# Shaping a minibinder against dTDP-4-dehydrorhamnose 3,5-epimerase

The target, bacterial dTDP-4-dehydrorhamnose 3,5-epimerase: MIISKTSIPELLIIQPTIHEDNRGYFIESYKYSEFESNGLRTDFLQQNQTKSSKGVLRGLHYQLNYGQGKLVWVTQGKVMDIALDIRKDSPTFGCYESIILDDESHKRFYIPEGFAHGFYVLSEKAIFQYMCTEIYHPEDEYGISWNDPDICIKWPDGDKLVSDSDKQLPSLKEISPKNLPTFK

The starting binder, a helical design of 71 residues: GMTSLERLQEEMLRFRAARPGLTIRERRAVFEAFQAVREYAVEYGQEEFDGSDGELEELVRRLREAMRRLQ

Predicted complex (target, then binder):
């Protein structure tokens, strides 16, 4: 397991070891001892799977009081994954990281609490996996507009198929500061 | 210890932490200038800045100019 830094120190890229031959591959999707020994969180409580079509854009979402650390990857297809820093007083507040997640590299994106998360599907289909350090609390779910003009996420060209609820999400400057996590 | 790239990242983070009044757009401009340095340095294995790579030095200069304009 190789851990790489990003431009935002808390966001990490994890490259698993891929054991491959003529029949296919084997990957340890999560291994407690590898995470523990590297000082990463191990307290994942829920794993979710989605299947989405090309052009689908989901996010950007976070939970406020039941904050979610996430480990995310793609088992089939290709997405552009986004983590936006929304921690008040963070040195990187309003900045984001972008990574391509696909079924060739099998990279994981490690995203602590305090980041809003989303993805954009580049392949015909994508099967997306994510593990969370906190269960889903729909009453605690918030979001930031994918199309925020100040953040200006550099999405690839193409149609954006966005849910009605995600279309209604506020920009980062519009959201009440009490609805943002704090930087510790 | 720390590489030149890591020291530059800390410099950028301290600059931003000292200026809570910067707008999101202003924060983005500085951060993108740093990302350009990092992308180049990582791609070409130049995480120590010894002055031998003119393109890397120009990217670092642009980052520092972006920060200077927002003092």
């Amino acid at each position: 397991m190789i851990i790489s830094k990003t431009s935002i120190p808390e966001l990490l890229i994890i490259q698993p070891t891929i054991h491959e031959d003529n029949r296919g591959y084997f990957i340890e999707s999560y291994k407690y001892s590898e995470f523990e020994s590297n000082g990463l969180r191990t307290d994942f409580l829920q794993q979710n799977q989605t299947k989405s079509s090309k052009g689908v854009l989901r996010g950007l979402h976070y939970q406020l009081n039941y904050g979610q650390g996430k480990l995310v990857w793609v088992t089939q297809g290709k997405v552009m994954d986004i983590a936006l820093d929304i921690r008040k007083d963070s040195p990187t507040f309003g900045c984001y990281e972008s990574i391509i997640l696909d079924d060739e590299s099998h990279k994981r994106f490690y995203i602590p609490e305090g980041f809003a998360h989303g993805f954009y599907v580049l392949s015909e289909k994508a099967i997306f996996q994510y593990m969370c350090t906190e269960i889903y609390h729909p009453e605690d779910e918030y979001g930031i507009s994918w199309n925020d003009p100040d953040i200006c996420i550099k999405w690839p060209d193409g149609d954006k198929l966005v849910s009605d609820s995600d279309k209604q999400l506020p920009s980062l400057k519009e959201i009440s500061p009490k609805n943002l996590p704090t930087f510790k | 210890g720390m590489t030149s790239l890591e020291r530059l990242q800390e410099e950028m983070l301290r600059f931003r932490a000292a200026r809570p009044g910067l707008t999101i757009r202003e924060r983005r401009a500085v951060f993108e200038a740093f990302q350009a340095v990092r992308e180049y340095a990582v791609e070409y294995g130049q995480e120590e800045f010894d002055g031998s790579d003119g393109e890397l030095e120009e990217l670092v200069r642009r980052l520092r100019e972006a920060m200077r304009r927002l003092q």

The target site combines strand residues K5 and G94 to E97, loop residues T6 to P9, S90 to F93, P149 to C152 and K154, and helical residues L172 and K173. The binder meets it with helices 1 and 2. All structures and changes in binding here come from computation, not measurement.

Each mutant is compared with the parent sequence, the best design up to that point. Substitutions are always in the binder.

## The central loops and the interface rim

What does R28->Q do in helix 2?

Prediction: The mutant scores below the parent sequence. R28 hydrogen-bonds to the backbone of target D150 and rests against C152, whereas glutamine bonds to the G94 and I151 backbones. Binder E6 also loses its salt bridge to target K5. The new bonds apparently do not compensate.

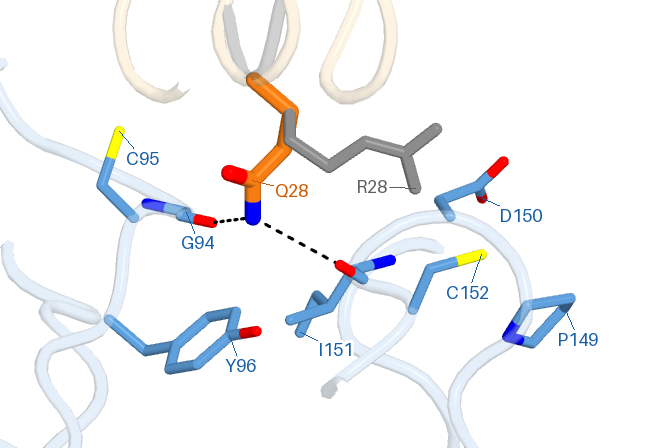
R28->Q near target G94, D150, I151 and C152, with the old side chain gray, the new one orange and the target blue. Each close-up shows one of several predicted models, with close polar atoms joined by dashes; the text goes by what most predictions agree on, which may be fewer bonds.

Does E6->D, in helix 1, make a difference?

Prediction: Predicted affinity holds steady. Aspartate is shorter but still forms the salt bridge with target K5, so either acid seems to serve. E6 stays.

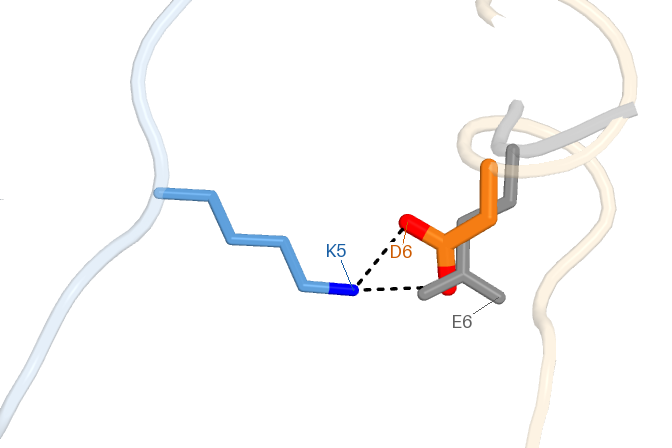
E6->D beside target K5.

What about E58->A in helix 3?

Prediction: The substitution is predicted to be harmless, though no improvement, and E58 remains. Neither side chain makes lasting contact with the target.

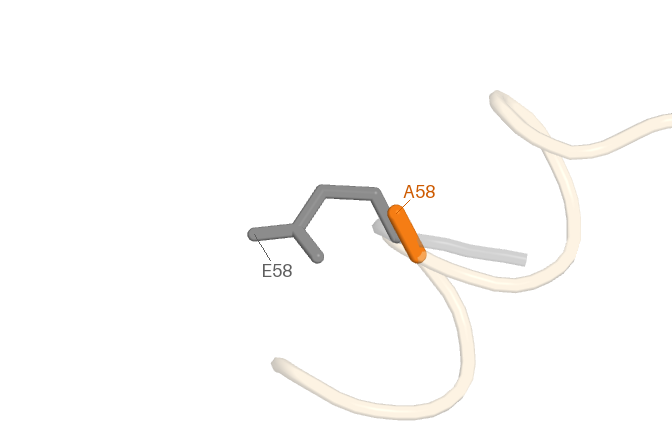
E58->A, with no target residue close enough to draw.

How does F31->H fare in helix 2?

Prediction: It is predicted to strengthen binding, and H31 enters the parent sequence. Histidine keeps phenylalanine's packing against target S7, I8 and C95 and adds a hydrogen bond to S7. Binder Q35 gains bonds to S7 and the Y96 backbone, while binder R16 loses its bond to the F93 backbone. A ring with polar nitrogens probably suits a patch that includes a serine hydroxyl.

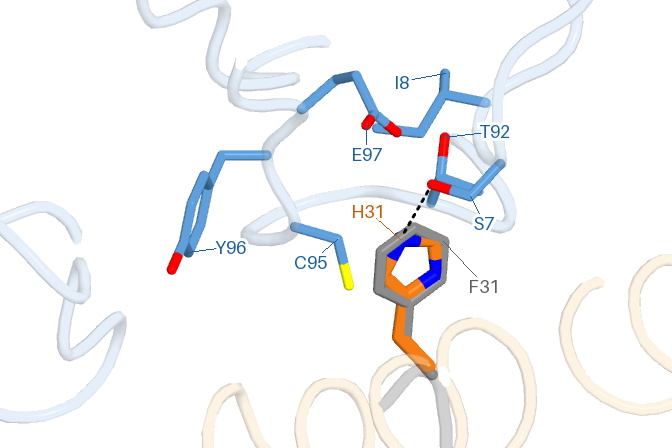
F31->H among target S7, I8, C95 and Y96.

Does E10->A in helix 1 matter?

Prediction: The mutant scores level with the parent sequence, which keeps E10. Neither residue steadily engages the target, so there is little to gain or lose.

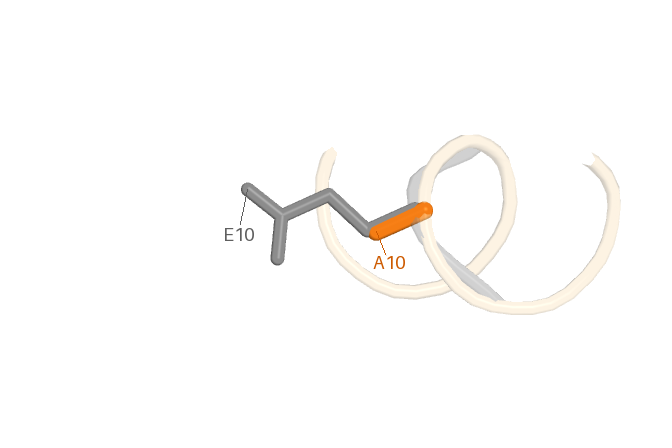
E10->A, with no target residue within drawing range.

## Around target P91 and C152

What follows from R16->Y in helix 1?

Prediction: Predicted affinity is essentially unchanged, and R16 stays. Tyrosine lies against target P91 and T92 as arginine does, but without the bond to the P91 backbone. Binder R27 now bonds there, I24 reaches target F93 and Q35 bonds to E97, while H31 loses touch with I8. The gains and losses may cancel.

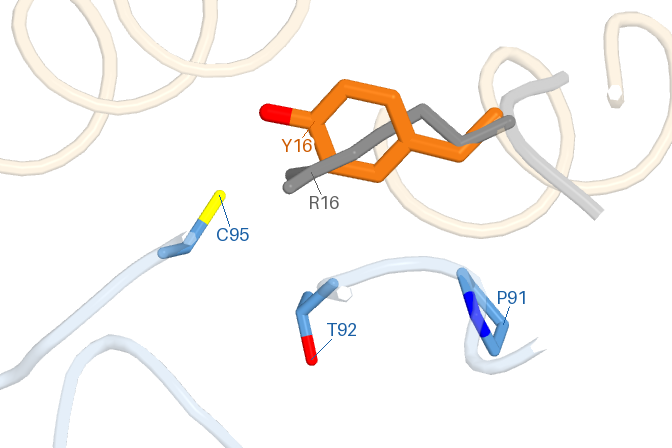
R16->Y beside target P91 and T92.

And R27->L in helix 2?

Prediction: This is predicted to impair binding severely. In the parent sequence, R27 hydrogen-bonds to the backbone of target S90. Leucine instead packs against F93, as binder I24 now does too. Nonpolar contact seems a poor replacement for arginine's bond to this loop.

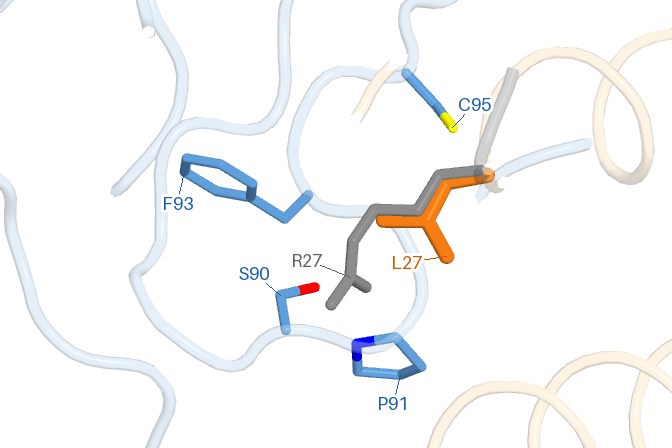
R27->L near target S90, P91 and F93.

How does the target respond to E32->Y in helix 2?

Prediction: Predicted affinity falls sharply. E32 forms a salt bridge with target K154. Tyrosine lies against Y96 and K154 and bonds to the I151 and C152 backbones, while binder Q35 stops packing on S7. Despite the new contacts, losing the charge partner for the lysine is the likely cost.

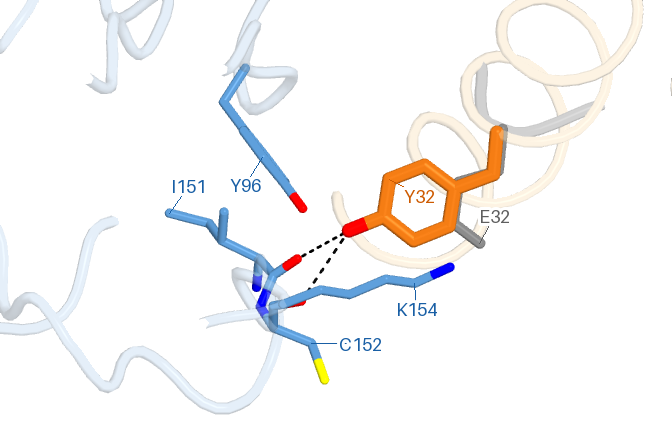
E32->Y among target Y96, I151, C152 and K154.

Back at position 28, what does R28->L bring?

Prediction: The substitution is predicted to be harmful. Leucine settles against target C95 and I151, giving up arginine's bond to the D150 backbone and its contact with C152. Hydrophobic packing here evidently does not make up the difference.

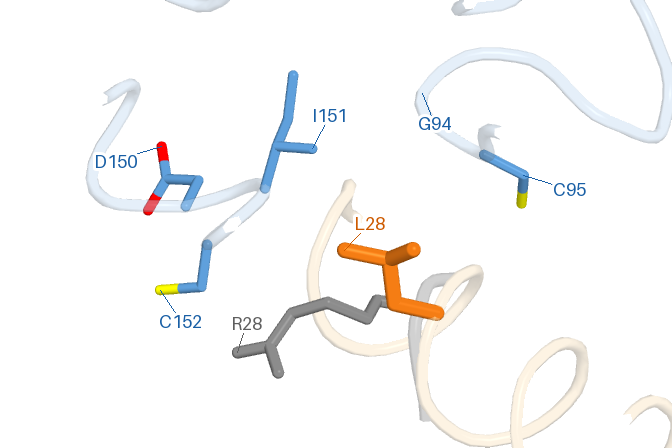
R28->L near target C95, D150, I151 and C152.

Is R28->I, with its branch nearer the backbone, any different?

Prediction: It too scores below the parent sequence, so R28 remains. Isoleucine trades the D150 and C152 contacts for packing against target I151, which binder I24 then loses. The two isoleucines may compete for that surface.

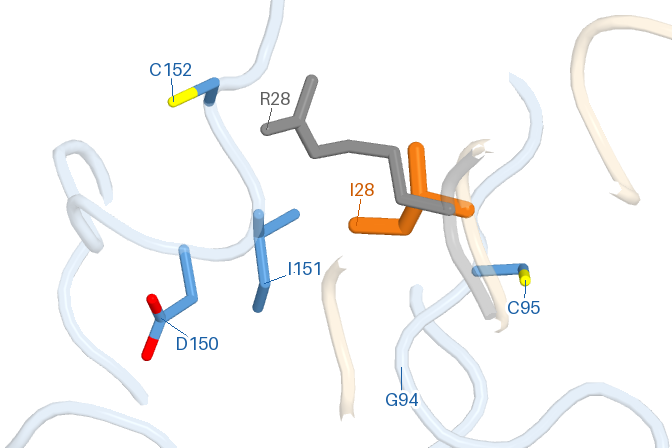
R28->I near target D150, I151 and C152.

What happens with R16->L?

Prediction: Predicted affinity rises, and L16 joins H31 in the parent sequence. Leucine keeps contact with target P91 but drops T92 and the backbone bond. As with tyrosine, binder R27 bonds to the P91 backbone, I24 reaches F93 and Q35 bonds to E97, but this time H31 stays against I8. That difference, or a better fit of leucine against proline, may explain the gain.

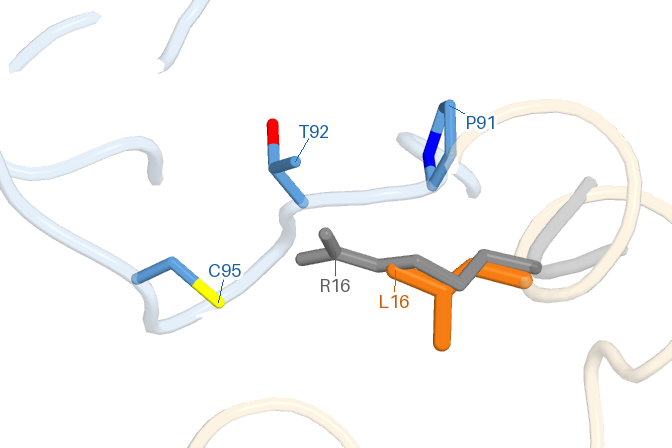
R16->L beside target P91 and T92.

## Along helix 2

Where does I24->Y lead?

Prediction: The mutant scores far below the parent sequence. I24 nestles among target F93, G94, D150, I151 and L172. Tyrosine reaches K173 but leaves G94 and I151. Binder R25 loses its packing and salt bridge with D150, and R27 shifts from F93 to C95. The ring is probably too bulky and displaces its neighbors.

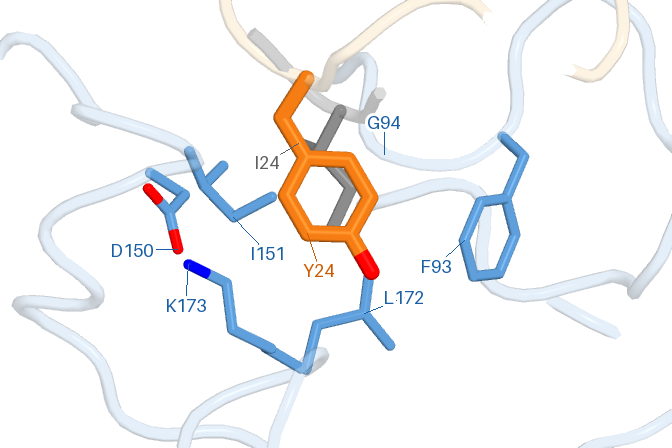
I24->Y among target F93, G94, D150, I151, L172 and K173.

What is the effect of R27->W?

Prediction: It is predicted to weaken binding greatly. R27 now bonds to the backbone of target P91 and lies against F93. The tryptophan mutant cannot be placed reliably on the target, so no new contacts can explain the result.

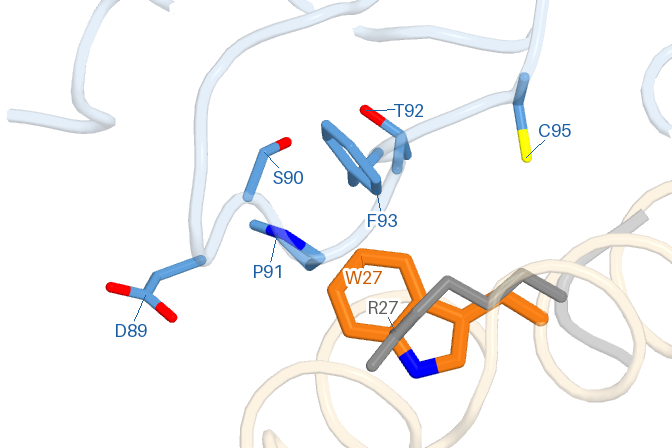
R27->W near target S90, P91 and F93.

How about the slender, flexible side chain of R27->M?

Prediction: Predicted affinity falls, and R27 is retained. Methionine touches target P91 and T92 but gives up the backbone bond and the F93 contact, while binder Q35 loses its bond to E97. Together, the mutants at 27 suggest that this loop favors arginine's long reach and hydrogen-bonding tip.

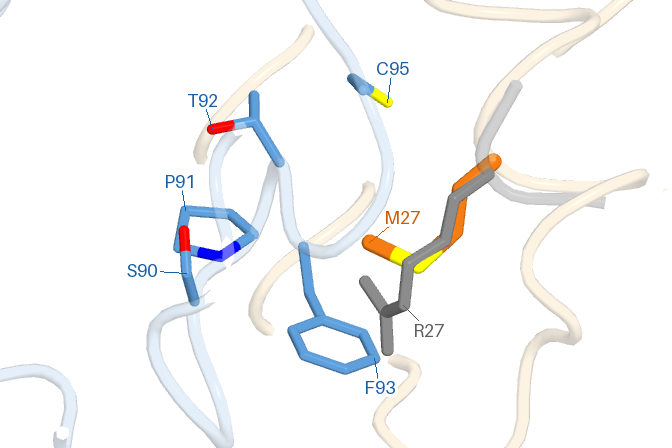
R27->M near target P91, T92 and F93.

What does a small side chain do, as in R28->V?

Prediction: The mutant scores about even with the parent sequence and is not adopted. Valine only grazes target G94, C95, D150 and I151. Binder I24 gains K173 and loses I151, and L13 leaves P91. Arginine's bond to D150 is therefore dispensable in this mutant, and the contacts do not explain why valine is tolerated when glutamine, leucine and isoleucine, tried before L16, are not.

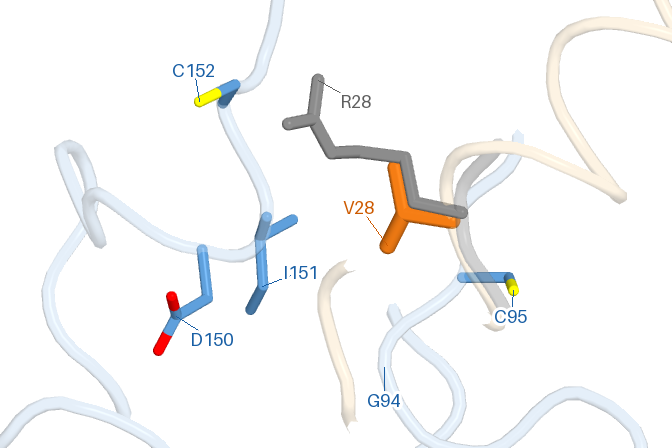
R28->V near target G94, C95, D150 and I151.

Does F34->W change anything?

Prediction: Predicted affinity hardly moves, so F34 stays. Both rings lie against target S7, and tryptophan adds a bond to its backbone. Binder R38 gains a bond to the T6 backbone as Q9 loses one, and Q35 lets go of E97. The exchange appears roughly even.

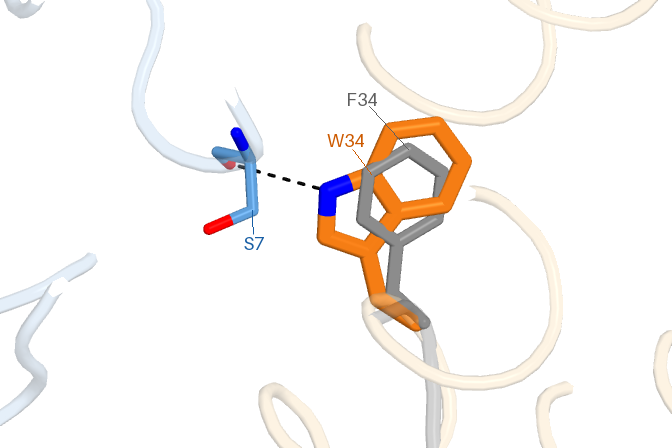
F34->W beside target S7.

What comes of R38->H?

Prediction: It is predicted to be harmless but no help, and R38 is kept. Histidine preserves packing against target T6 and S7 without arginine's bond to the K5 backbone. Binder I24 loses its packing on I151, and H31 its packing on S7. These losses seem to cost little.

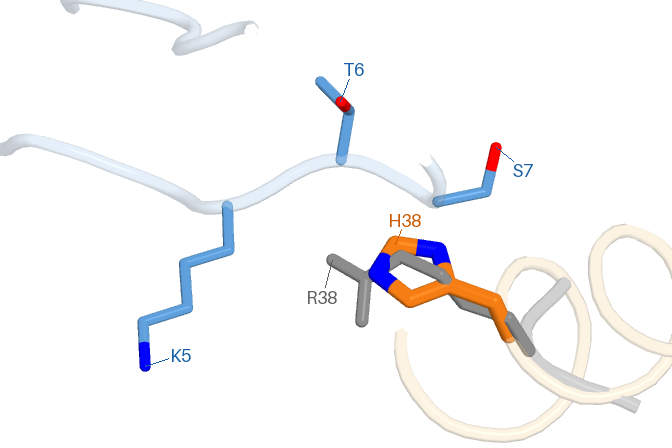
R38->H beside target K5, T6 and S7.

## What the target asks of a binder

The best design carries F31->H and R16->L and scores far above the start: GMTSLERLQEEMLRFLAARPGLTIRERRAVHEAFQAVREYAVEYGQEEFDGSDGELEELVRRLREAMRRLQ

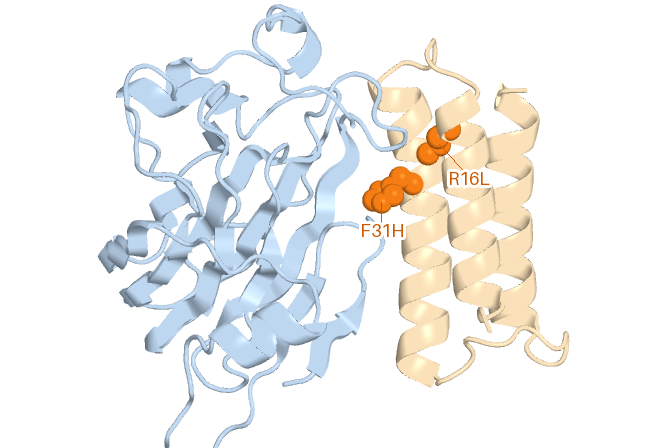
The final complex, with the target pale blue, the binder pale orange and the side chains that differ from the start as orange spheres.

Its interface is predicted with confidence, and helix 2 carries most of it. The predictions favor a compact hydrophobic residue at binder position 24, between target F93, I151 and L172, with R25 beside it pairing with D150. They favor arginine at 27 for the backbone around target P91, and an acid at 32 for K154. At 31 they prefer histidine, which both packs and hydrogen-bonds at target S7, supported by binder Q35. On helix 1, they favor leucine at 16, joining L13 and A17 against target P91.

Binder positions 6, 34 and 38 accept the similar side chains tried, and 10 and 58 accept alanine. Position 28 is best left as arginine, though valine is tolerated. The predictions argue against a bulky ring at 24, hydrophobic replacements at 27, glutamine, leucine or isoleucine at 28, and trading the charge at 32 for aromatic contact.